Changes to an antibody Fv against Phage Tail Protein X

The target is Phage Tail Protein X from Negativicutes: MVDTYTTRSGDTWDLIAYEQMGDCRYVDLLIDANRAHVHTGIFAAGTVLAIPPIPIDGRTKNLPPWRR

The starting Fv, numbered sequentially along each chain, is: VH: QVQLVQSGAEVKKPGSSVKVSCKASGGTFGNYTVSWVRQAPGQGLEYLGYILTFTGSIRYNQKFKGRVTITADKSTSTAYMELSSLRSEDTAVYYCAREVLFYETGKSDEYWGQGTMVTVSS VL: DVVMTQSPLSLPVTLGQPASISCRSSQSIKYSNGESGLYWFQQRPGQSPRRLIYKVSNRDSGVPDRFSGSGSGTDFTLKISRVEAEDVGVYYCMQGRGSPHTFGQGTKLEIK

Structure prediction before any mutation:
């Protein structure tokens, strides 16, 4: 099941990952699920983002260093 | 292991400001979250806000709208919380807390400062 | 704000006996992966709070295995399998899913 989140003014990718996914290390997963907004640094209110499920295997530790 | 040392107790008049520091020592400097929590005498815990130190992103509890400022200085491993327009109901012990994630294991640990008593009285 | 409600507020327990503390949230605190943003803290008399449990059931380092957490969604429980004298203090649940993060009102554990 894919949840959605509607942004608040001043949201950033890491705040959203921290609050909606429980951990800011999931920023890459969050961005990958919302590629239309990849260039947004600070959101205005009202953008709807998909909140992706977290992979069980913890693959964030296998990302290249520059993606961590 | 990691120790969080906060600045000393303060007595303040209504309408003034207080800035509490929280310095981390021991352990590895890295990506972490610093949270600020307060406890009025004989009362429970109340969240003020937090900073994600990697990016400097900050979330405030809107109850304190405009009165709380949270900052961090990575070079000194020190976080700060400033509360302005002080009122008597702001009398409390102010705590900092640091959450560290161990990405390889997925484990998390959290460390708390000793607390800073702020007394607001005329 | 998400309201966290603890019961009981006062918990007298005989040494060596189990203790159980309930925490309920006013709305679901699940993340997208099904985990819940529920945390347990202990505050011993005269001390700073200490986190015991993160994300429902995971113990912080140095927390004895007699402490365990369970639950999901809106209903959560902290259990102490055998209460020791050092367990005296106030226990708080907290949700980290909503903004702001909010604490329960606390449960005072006492040895009777």
């Amino acid at each position: 099941m894919v949840d959605t989140y509607t942004t608040r003014s001043g949201d950033t990718w890491d705040l959203i990952a921290y609050e909606q996914m429980g951990d800011c290390r999931y920023v890459d997963l969050l961005i990958d699920a919302n590629r239309a907004h990849v260039h947004t640094g600070i959101f205005a209110a009202g953008t709807v983002l998909a909140i992706p499920p977290i992979p069980i295997d913890g693959r964030t530790k296998n990302l290249p260093p520059w993606r961590r | 292991q990691v120790q969080l040392v906060q600045s000393g107790a303060e007595v303040k008049k209504p309408g003034s400001s207080v800035k509490v520091s929280c310095k981390a020592s021991g352990g590895t400097f890295g990506n972490y979250t610093v949270s600020w929590v307060r406890q009025a005498p004989g009362q429970g815990l109340e969240y003020l806000g937090y900073i994600l130190t990697f990016t400097g992103s900050i979330r405030y509890n809107q109850k304190f709208k405009g009165r709380v400022t949270i900052t961090a200085d990575k070079s000194t491993s020190t976080a700060y919380m400033e509360l302005s327009s002080l009122r008597s109901e702001d009398t409390a012990v102010y705590y900092c807390a640091r959450e560290v994630l161990f990405y390889e294991t997925g484990k998390s640990d959290e460390y708390w400062g000793q607390g800073t008593m702020v007394t607001v009285s005329s | 704000d998400v309201v966290m409600t603890q019961s009981p507020l006062s918990l007298p327990v005989t040494l060596g006996q189990p203790a159980s503390i309930s925490c309920r949230s006013s709305q679901s605190i699940k993340y997208s992966n099904g985990e819940s943003g529920l945390y347990w803290f202990q505050q011993r008399p005269g001390q700073s709070p200490r986190r015991l449990i993160y994300k429902v059931s995971n113990r912080d380092s140095g927390v004895p295995d007699r402490f365990s957490g369970s639950g999901s969604g809106t209903d959560f429980t902290l259990k102490i399998s055998r209460v020791e004298a050092e367990d005296v203090g106030v226990y708080y649940c907290m949700q980290g899913r909503g903004s702001p993060h909010t604490f329960g009102q606390g449960t005072k554990l006492e040895i009777k």

Every structure and verdict on binding here is a prediction, untested by experiment.

Step 1. We change light-chain asparagine 33 to leucine and serine 99 to glycine. The starting Fv has no reliable pose, so their contacts are unknown. The pair ranks better and becomes the working design. Leu33 rests against target Met21, Tyr26, Pro53 and Ile54, while Gly99 grazes target Arg8. Hydrophobic burial or a more flexible loop could be responsible.

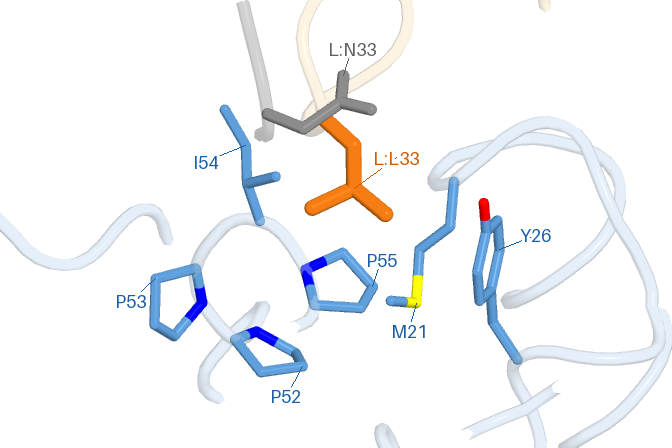
Light-chain asparagine 33 (gray) to leucine (orange), with target residues including Met21, Tyr26, Pro53 and Ile54 in blue. Dashes in these pictures mark polar contacts in a single prediction; only those that persist from model to model count as bonds in the text.

Step 2. Next come heavy-chain isoleucine 58 to methionine and leucine 101 to serine, with light-chain tyrosine 31 to phenylalanine. On the target, Ile58 brushes Leu15, Leu101 meets Arg25, and Tyr31 covers Glu19 through Gly22. The calculation disfavors this set. Phe31 keeps those contacts, Met58 has no steady partner, and Ser101 only skims target Asp23. Losing leucine's bulk may outweigh a new hydrogen bond from the heavy-chain Gly106 backbone to target Arg25.

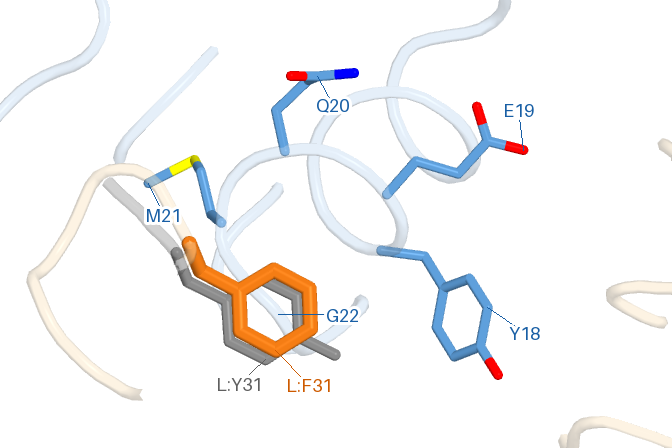
Light-chain tyrosine 31 to phenylalanine, beside target Tyr18 through Gly22.

Step 3. We try heavy-chain leucine 52 to phenylalanine and light-chain lysine 55 to histidine. Leu52 nestles against target Asp14, Leu15 and Tyr18, and Lys55 hydrogen-bonds to the target's Gly22 backbone. The variant ranks far worse and cannot be placed reliably. The phenyl ring may crowd the helix, or histidine may lack lysine's reach.

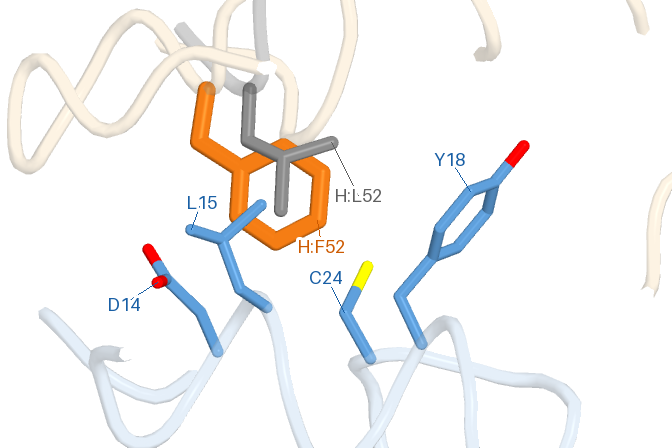
Heavy-chain leucine 52 to phenylalanine, near target Asp14, Leu15 and Tyr18.

Step 4. Here we combine heavy-chain glycine 30 to methionine and leucine 52 to glutamine with light-chain tyrosine 31 to tryptophan. Gly30 has no steady contact, Leu52 lies on the target's helix, and Tyr31 spans target Glu19 through Gly22. Predicted binding is far worse, with no dependable pose. Burying a polar glutamine or fitting a larger ring could be costly.

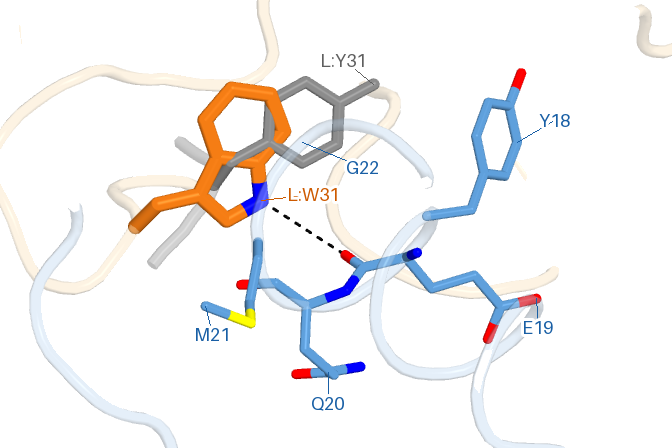
Light-chain tyrosine 31 to tryptophan, beside target Tyr18 through Gly22.

Step 5. Heavy-chain leucine 52 to phenylalanine now accompanies heavy-chain isoleucine 58 to valine. Both original residues touch target Leu15, Ile58 only lightly. This pair underperforms badly in silico, and its pose is uncertain. The change shared with step 3 makes phenylalanine the likelier cause, though it is not tested alone.

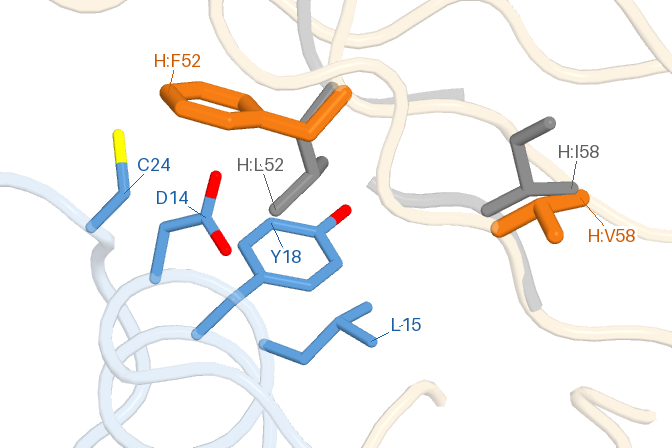
Heavy-chain leucine 52 to phenylalanine and isoleucine 58 to valine, near target Asp14, Leu15 and Tyr18.

Step 6. We change heavy-chain tyrosine 50 to leucine, plus light-chain leucine 33 to valine and glycine 99 to threonine. Tyr50 contacts target Tyr18 and hydrogen-bonds to Glu19, Leu33 covers its hydrophobic patch, and Gly99 grazes target Arg8. The result ranks worse. On the target, Leu50 keeps only Tyr18, Val33 keeps Met21 and Ile54, and Thr99 brushes Glu19. The lost hydroxyl bond may matter, although the heavy-chain Gly106 backbone again gains a bond to target Arg25.

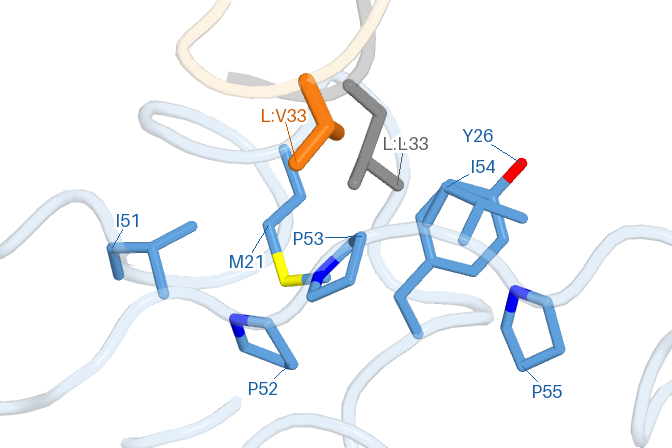
Light-chain leucine 33 to valine, near target Met21, Tyr26, Pro53 and Ile54.

Step 7. The heavy chain takes phenylalanine 29 to tryptophan, threonine 33 to phenylalanine and glutamate 104 to tyrosine. Phe29 has no lasting target contact, Thr33 sits against target Tyr18, and Glu104 skims target Pro65. The calculation strongly disfavors them and finds no convincing pose. One possibility is that a ring at position 33 leaves too little room for Tyr18.

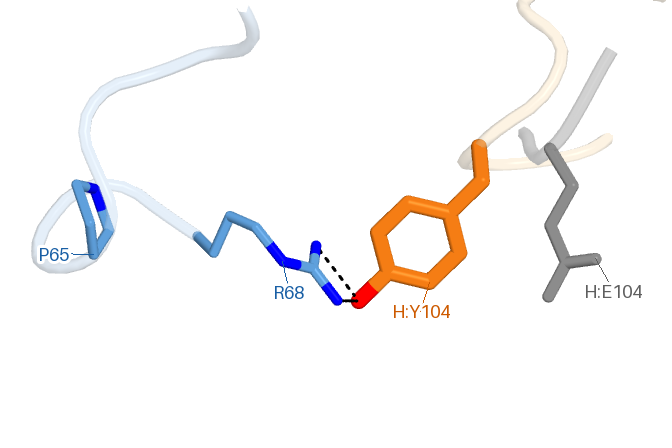
Heavy-chain glutamate 104 to tyrosine, near target Pro65 and Arg68.

Step 8. We try heavy-chain tyrosine 50 to alanine and tyrosine 103 to threonine. Tyr50 engages target Tyr18 and Glu19, while Tyr103 just reaches target Arg25 and Arg68. This Fv is predicted to bind far worse, with no trustworthy placement. As in step 6, removing Tyr50's ring and hydroxyl is a plausible cost.

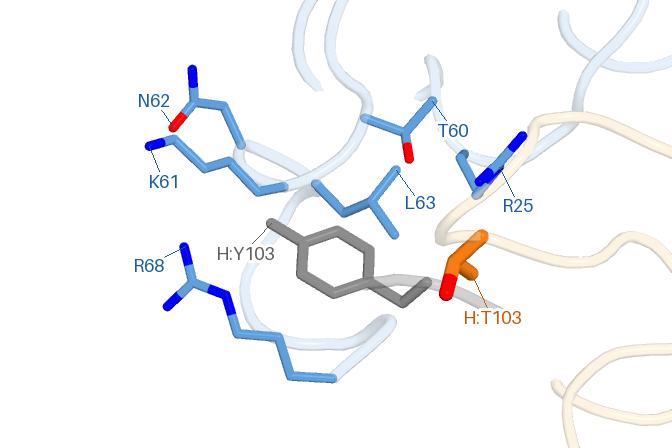
Heavy-chain tyrosine 103 to threonine, near target Arg25, Thr60 through Leu63, and Arg68.

Step 9. In the light chain, we change tyrosine 31 to histidine and glycine 98 to histidine. Tyr31 lies along target Glu19 through Gly22, and Gly98 has no regular partner. The pair ranks far worse, leaving the pose unresolved. A smaller, more polar ring may cover that stretch poorly, or replacing glycine may strain its loop.

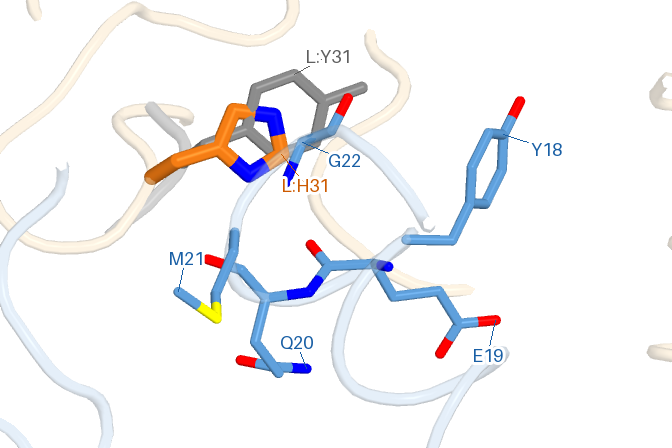
Light-chain tyrosine 31 to histidine, beside target Tyr18 through Gly22.

Step 10. Now come light-chain arginine 97 to asparagine and glycine 98 to serine. Of the two, only Arg97 steadily touches the target, hydrogen-bonding to Gln20. The variant underperforms in silico and has no reliable pose. Asparagine may be too short to replace arginine, or the loop may again miss its glycine.

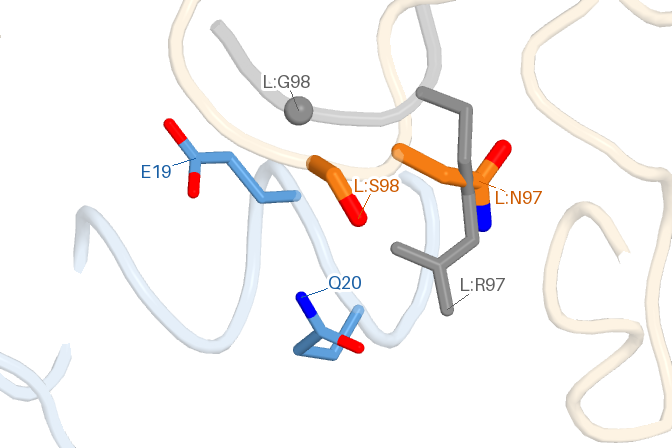
Light-chain arginine 97 to asparagine and glycine 98 to serine, near target Glu19 and Gln20.

Step 11. We combine heavy-chain threonine 53 to proline and threonine 55 to serine with light-chain leucine 33 to asparagine. Thr53 makes no steady contact, Thr55 presses on and hydrogen-bonds to target Asp14, and Leu33 covers the patch around target Met21. The set ranks worse. Pro53 remains unengaged, Ser55 keeps only the hydrogen bond, and Asn33 touches only target Ile54. Thinner packing at Asp14 or a proline-stiffened loop could contribute.

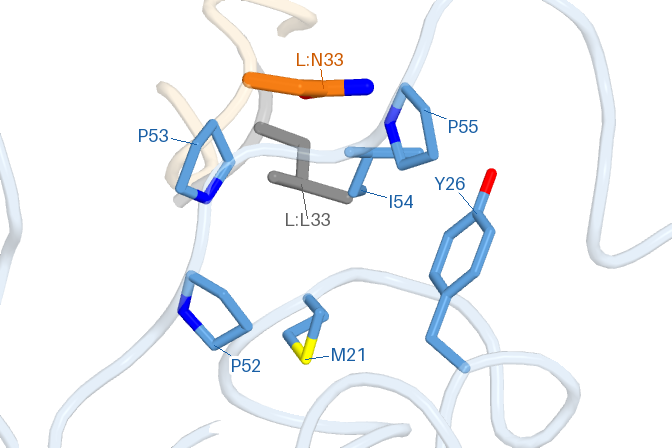
Light-chain leucine 33 to asparagine, near target Met21, Tyr26, Pro53 and Ile54.

Step 12. We change heavy-chain leucine 52 to tryptophan and light-chain leucine 33 to phenylalanine. The first leucine meets target Asp14, Leu15 and Tyr18, and the second meets target Met21, Tyr26, Pro53 and Ile54. Predicted binding is far worse, and no credible pose emerges. Both changes stay hydrophobic, which suggests a problem of size or shape.

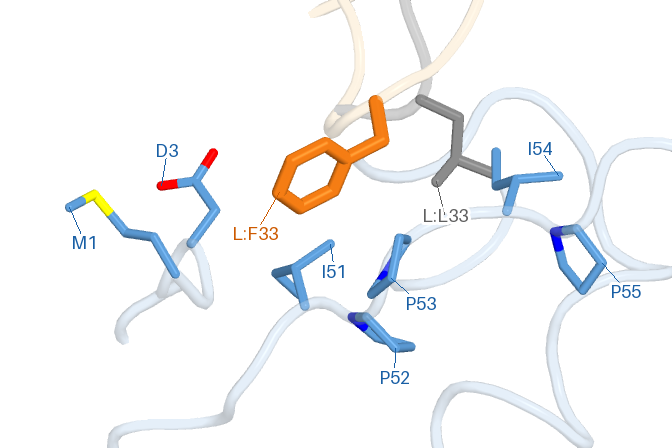
Light-chain leucine 33 to phenylalanine, near target Met1, Asp3 and Ile51 through Pro55.

Step 13. We combine heavy-chain threonine 33 to alanine with light-chain leucine 33 to asparagine and arginine 97 to lysine. On the target, Thr33 touches Tyr18, Leu33 covers the Met21 patch, and Arg97 bonds to Gln20. This set far outperforms the working design in silico and replaces it. Ala33 still meets Tyr18, Asn33 keeps only Ile54, and Lys97 makes a backbone hydrogen bond with Gln20. Elsewhere, heavy-chain Asn31 gains target Trp66, and heavy-chain Phe54 gains Pro65 and Trp66. Heavy-chain Leu101 leaves target Arg25, light-chain Tyr31 leaves target Glu19, and light-chain Ser32 loses its backbone bond with target Gln20. Perhaps the smaller alanine lets the Fv settle toward Trp66, but no single change can take the credit.

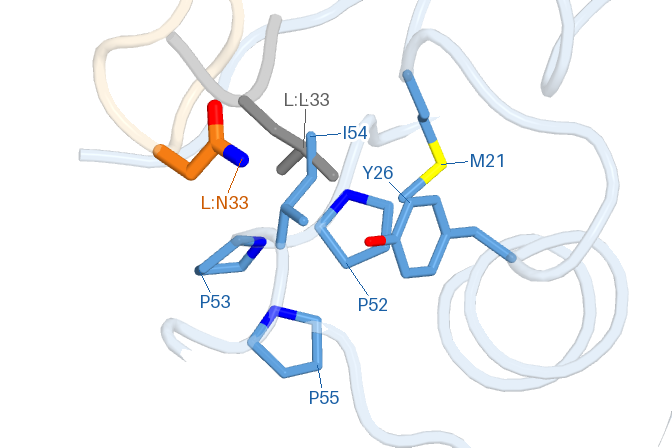
Light-chain leucine 33 to asparagine, near target Met21, Tyr26, Pro53 and Ile54.

Step 14. From this new working design, we try heavy-chain phenylalanine 102 to alanine and light-chain tyrosine 31 to valine. Phe102 rests on target Pro64, and Tyr31 on target Gln20 through Gly22 and Ile54. The calculation heavily disfavors the pair and cannot place it with confidence. Removing two rings probably sacrifices too much contact surface.

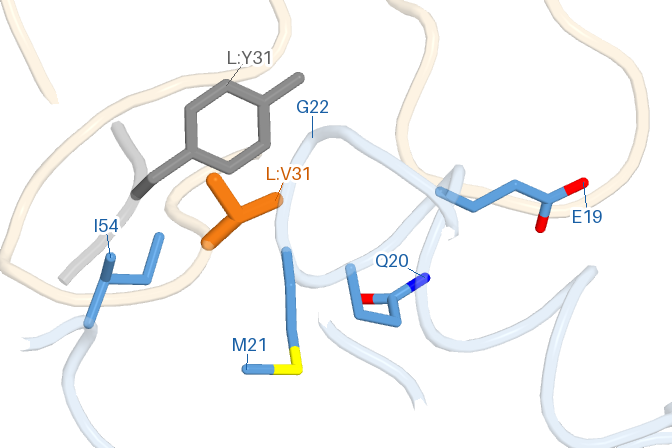
Light-chain tyrosine 31 to valine, beside target Glu19 through Gly22 and Ile54.

Step 15. Next are heavy-chain leucine 101 to methionine and light-chain lysine 97 to serine. Leu101 now lies against target Tyr18 and Cys24, and Lys97 has its backbone bond with target Gln20. The variant ranks far worse, without a dependable pose. Leucine's branched shape may fit better, and a backbone bond alone does not explain why lysine would matter.

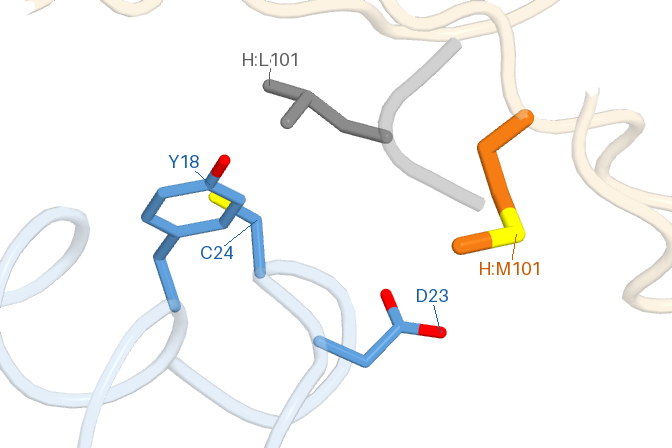
Heavy-chain leucine 101 to methionine, overlaid on the earlier design's pose, near target Tyr18, Asp23 and Cys24.

Step 16. We change heavy-chain glycine 30 to phenylalanine and arginine 59 to asparagine. Gly30 has no steady partner. Arg59 forms salt bridges with target Asp11 and Glu19 and leans on Leu15, though it sits near the target's like-charged Arg8. This Fv is predicted to bind far worse, and its placement is uncertain. A short, neutral asparagine cannot make those bridges, which likely contributes.

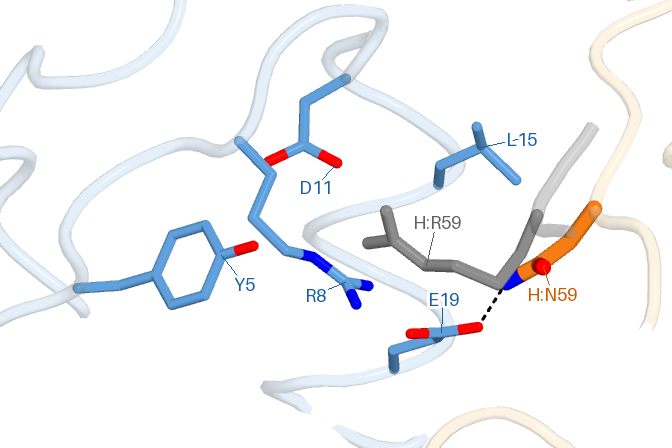
Heavy-chain arginine 59 to asparagine, near target Arg8, Asp11, Leu15 and Glu19.

Step 17. The heavy chain takes glycine 30 to methionine, leucine 52 to proline and threonine 55 to lysine. Gly30 is unengaged, Leu52 sits on the target's helix, and Thr55 bonds to target Asp14. The trio ranks far worse, with no convincing pose. Proline may distort the loop, and lysine may be too long despite its complementary charge.

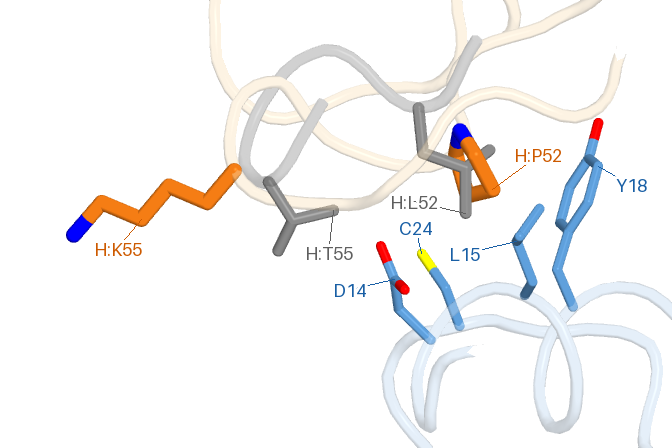
Heavy-chain leucine 52 to proline and threonine 55 to lysine, near target Asp14, Leu15 and Tyr18.

The best design overall comes from step 13: VH: QVQLVQSGAEVKKPGSSVKVSCKASGGTFGNYAVSWVRQAPGQGLEYLGYILTFTGSIRYNQKFKGRVTITADKSTSTAYMELSSLRSEDTAVYYCAREVLFYETGKSDEYWGQGTMVTVSS VL: DVVMTQSPLSLPVTLGQPASISCRSSQSIKYSNGESGLYWFQQRPGQSPRRLIYKVSNRDSGVPDRFSGSGSGTDFTLKISRVEAEDVGVYYCMQGKGGPHTFGQGTKLEIK

It carries heavy-chain threonine 33 to alanine, plus light-chain arginine 97 to lysine and serine 99 to glycine. Light-chain position 33 is back to asparagine. The design ranks far better than the start, with moderate confidence in its predicted interface.

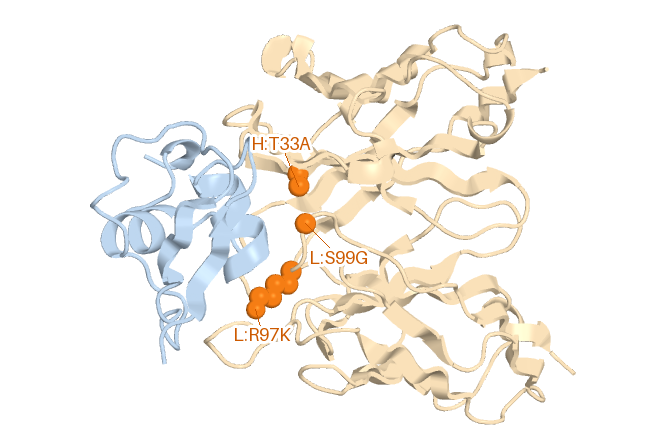
The final complex, with the target pale blue, the Fv pale orange and side chains that differ from the start as orange spheres.

What does this target want? The predictions favor a close fit around its Leu15 and Tyr18, supplied by heavy-chain residues: a small Ala33, an aromatic Tyr50, and leucines at 52 and 101. The nearby target acids take polar partners, with heavy-chain Arg59 bridging Asp11 and Glu19, Tyr50 bonding to Glu19, and Thr55 and Ser57 bonding to Asp14.

Around that core, the favored model sets the rings of heavy-chain Phe54 and Phe102 against target Pro64 through Trp66, and pairs heavy-chain Glu104 with target Arg67. Light-chain Tyr31, Lys55 and Lys97 hold target Gln20 through Gly22, while light-chain position 33 need not be hydrophobic.

The predictions disfavor designs that put a ring, glutamine or proline at heavy-chain 52, shorten heavy-chain Tyr50 or Arg59, or replace light-chain Tyr31 or Gly98. Because every step combines changes, each of these preferences remains an inference.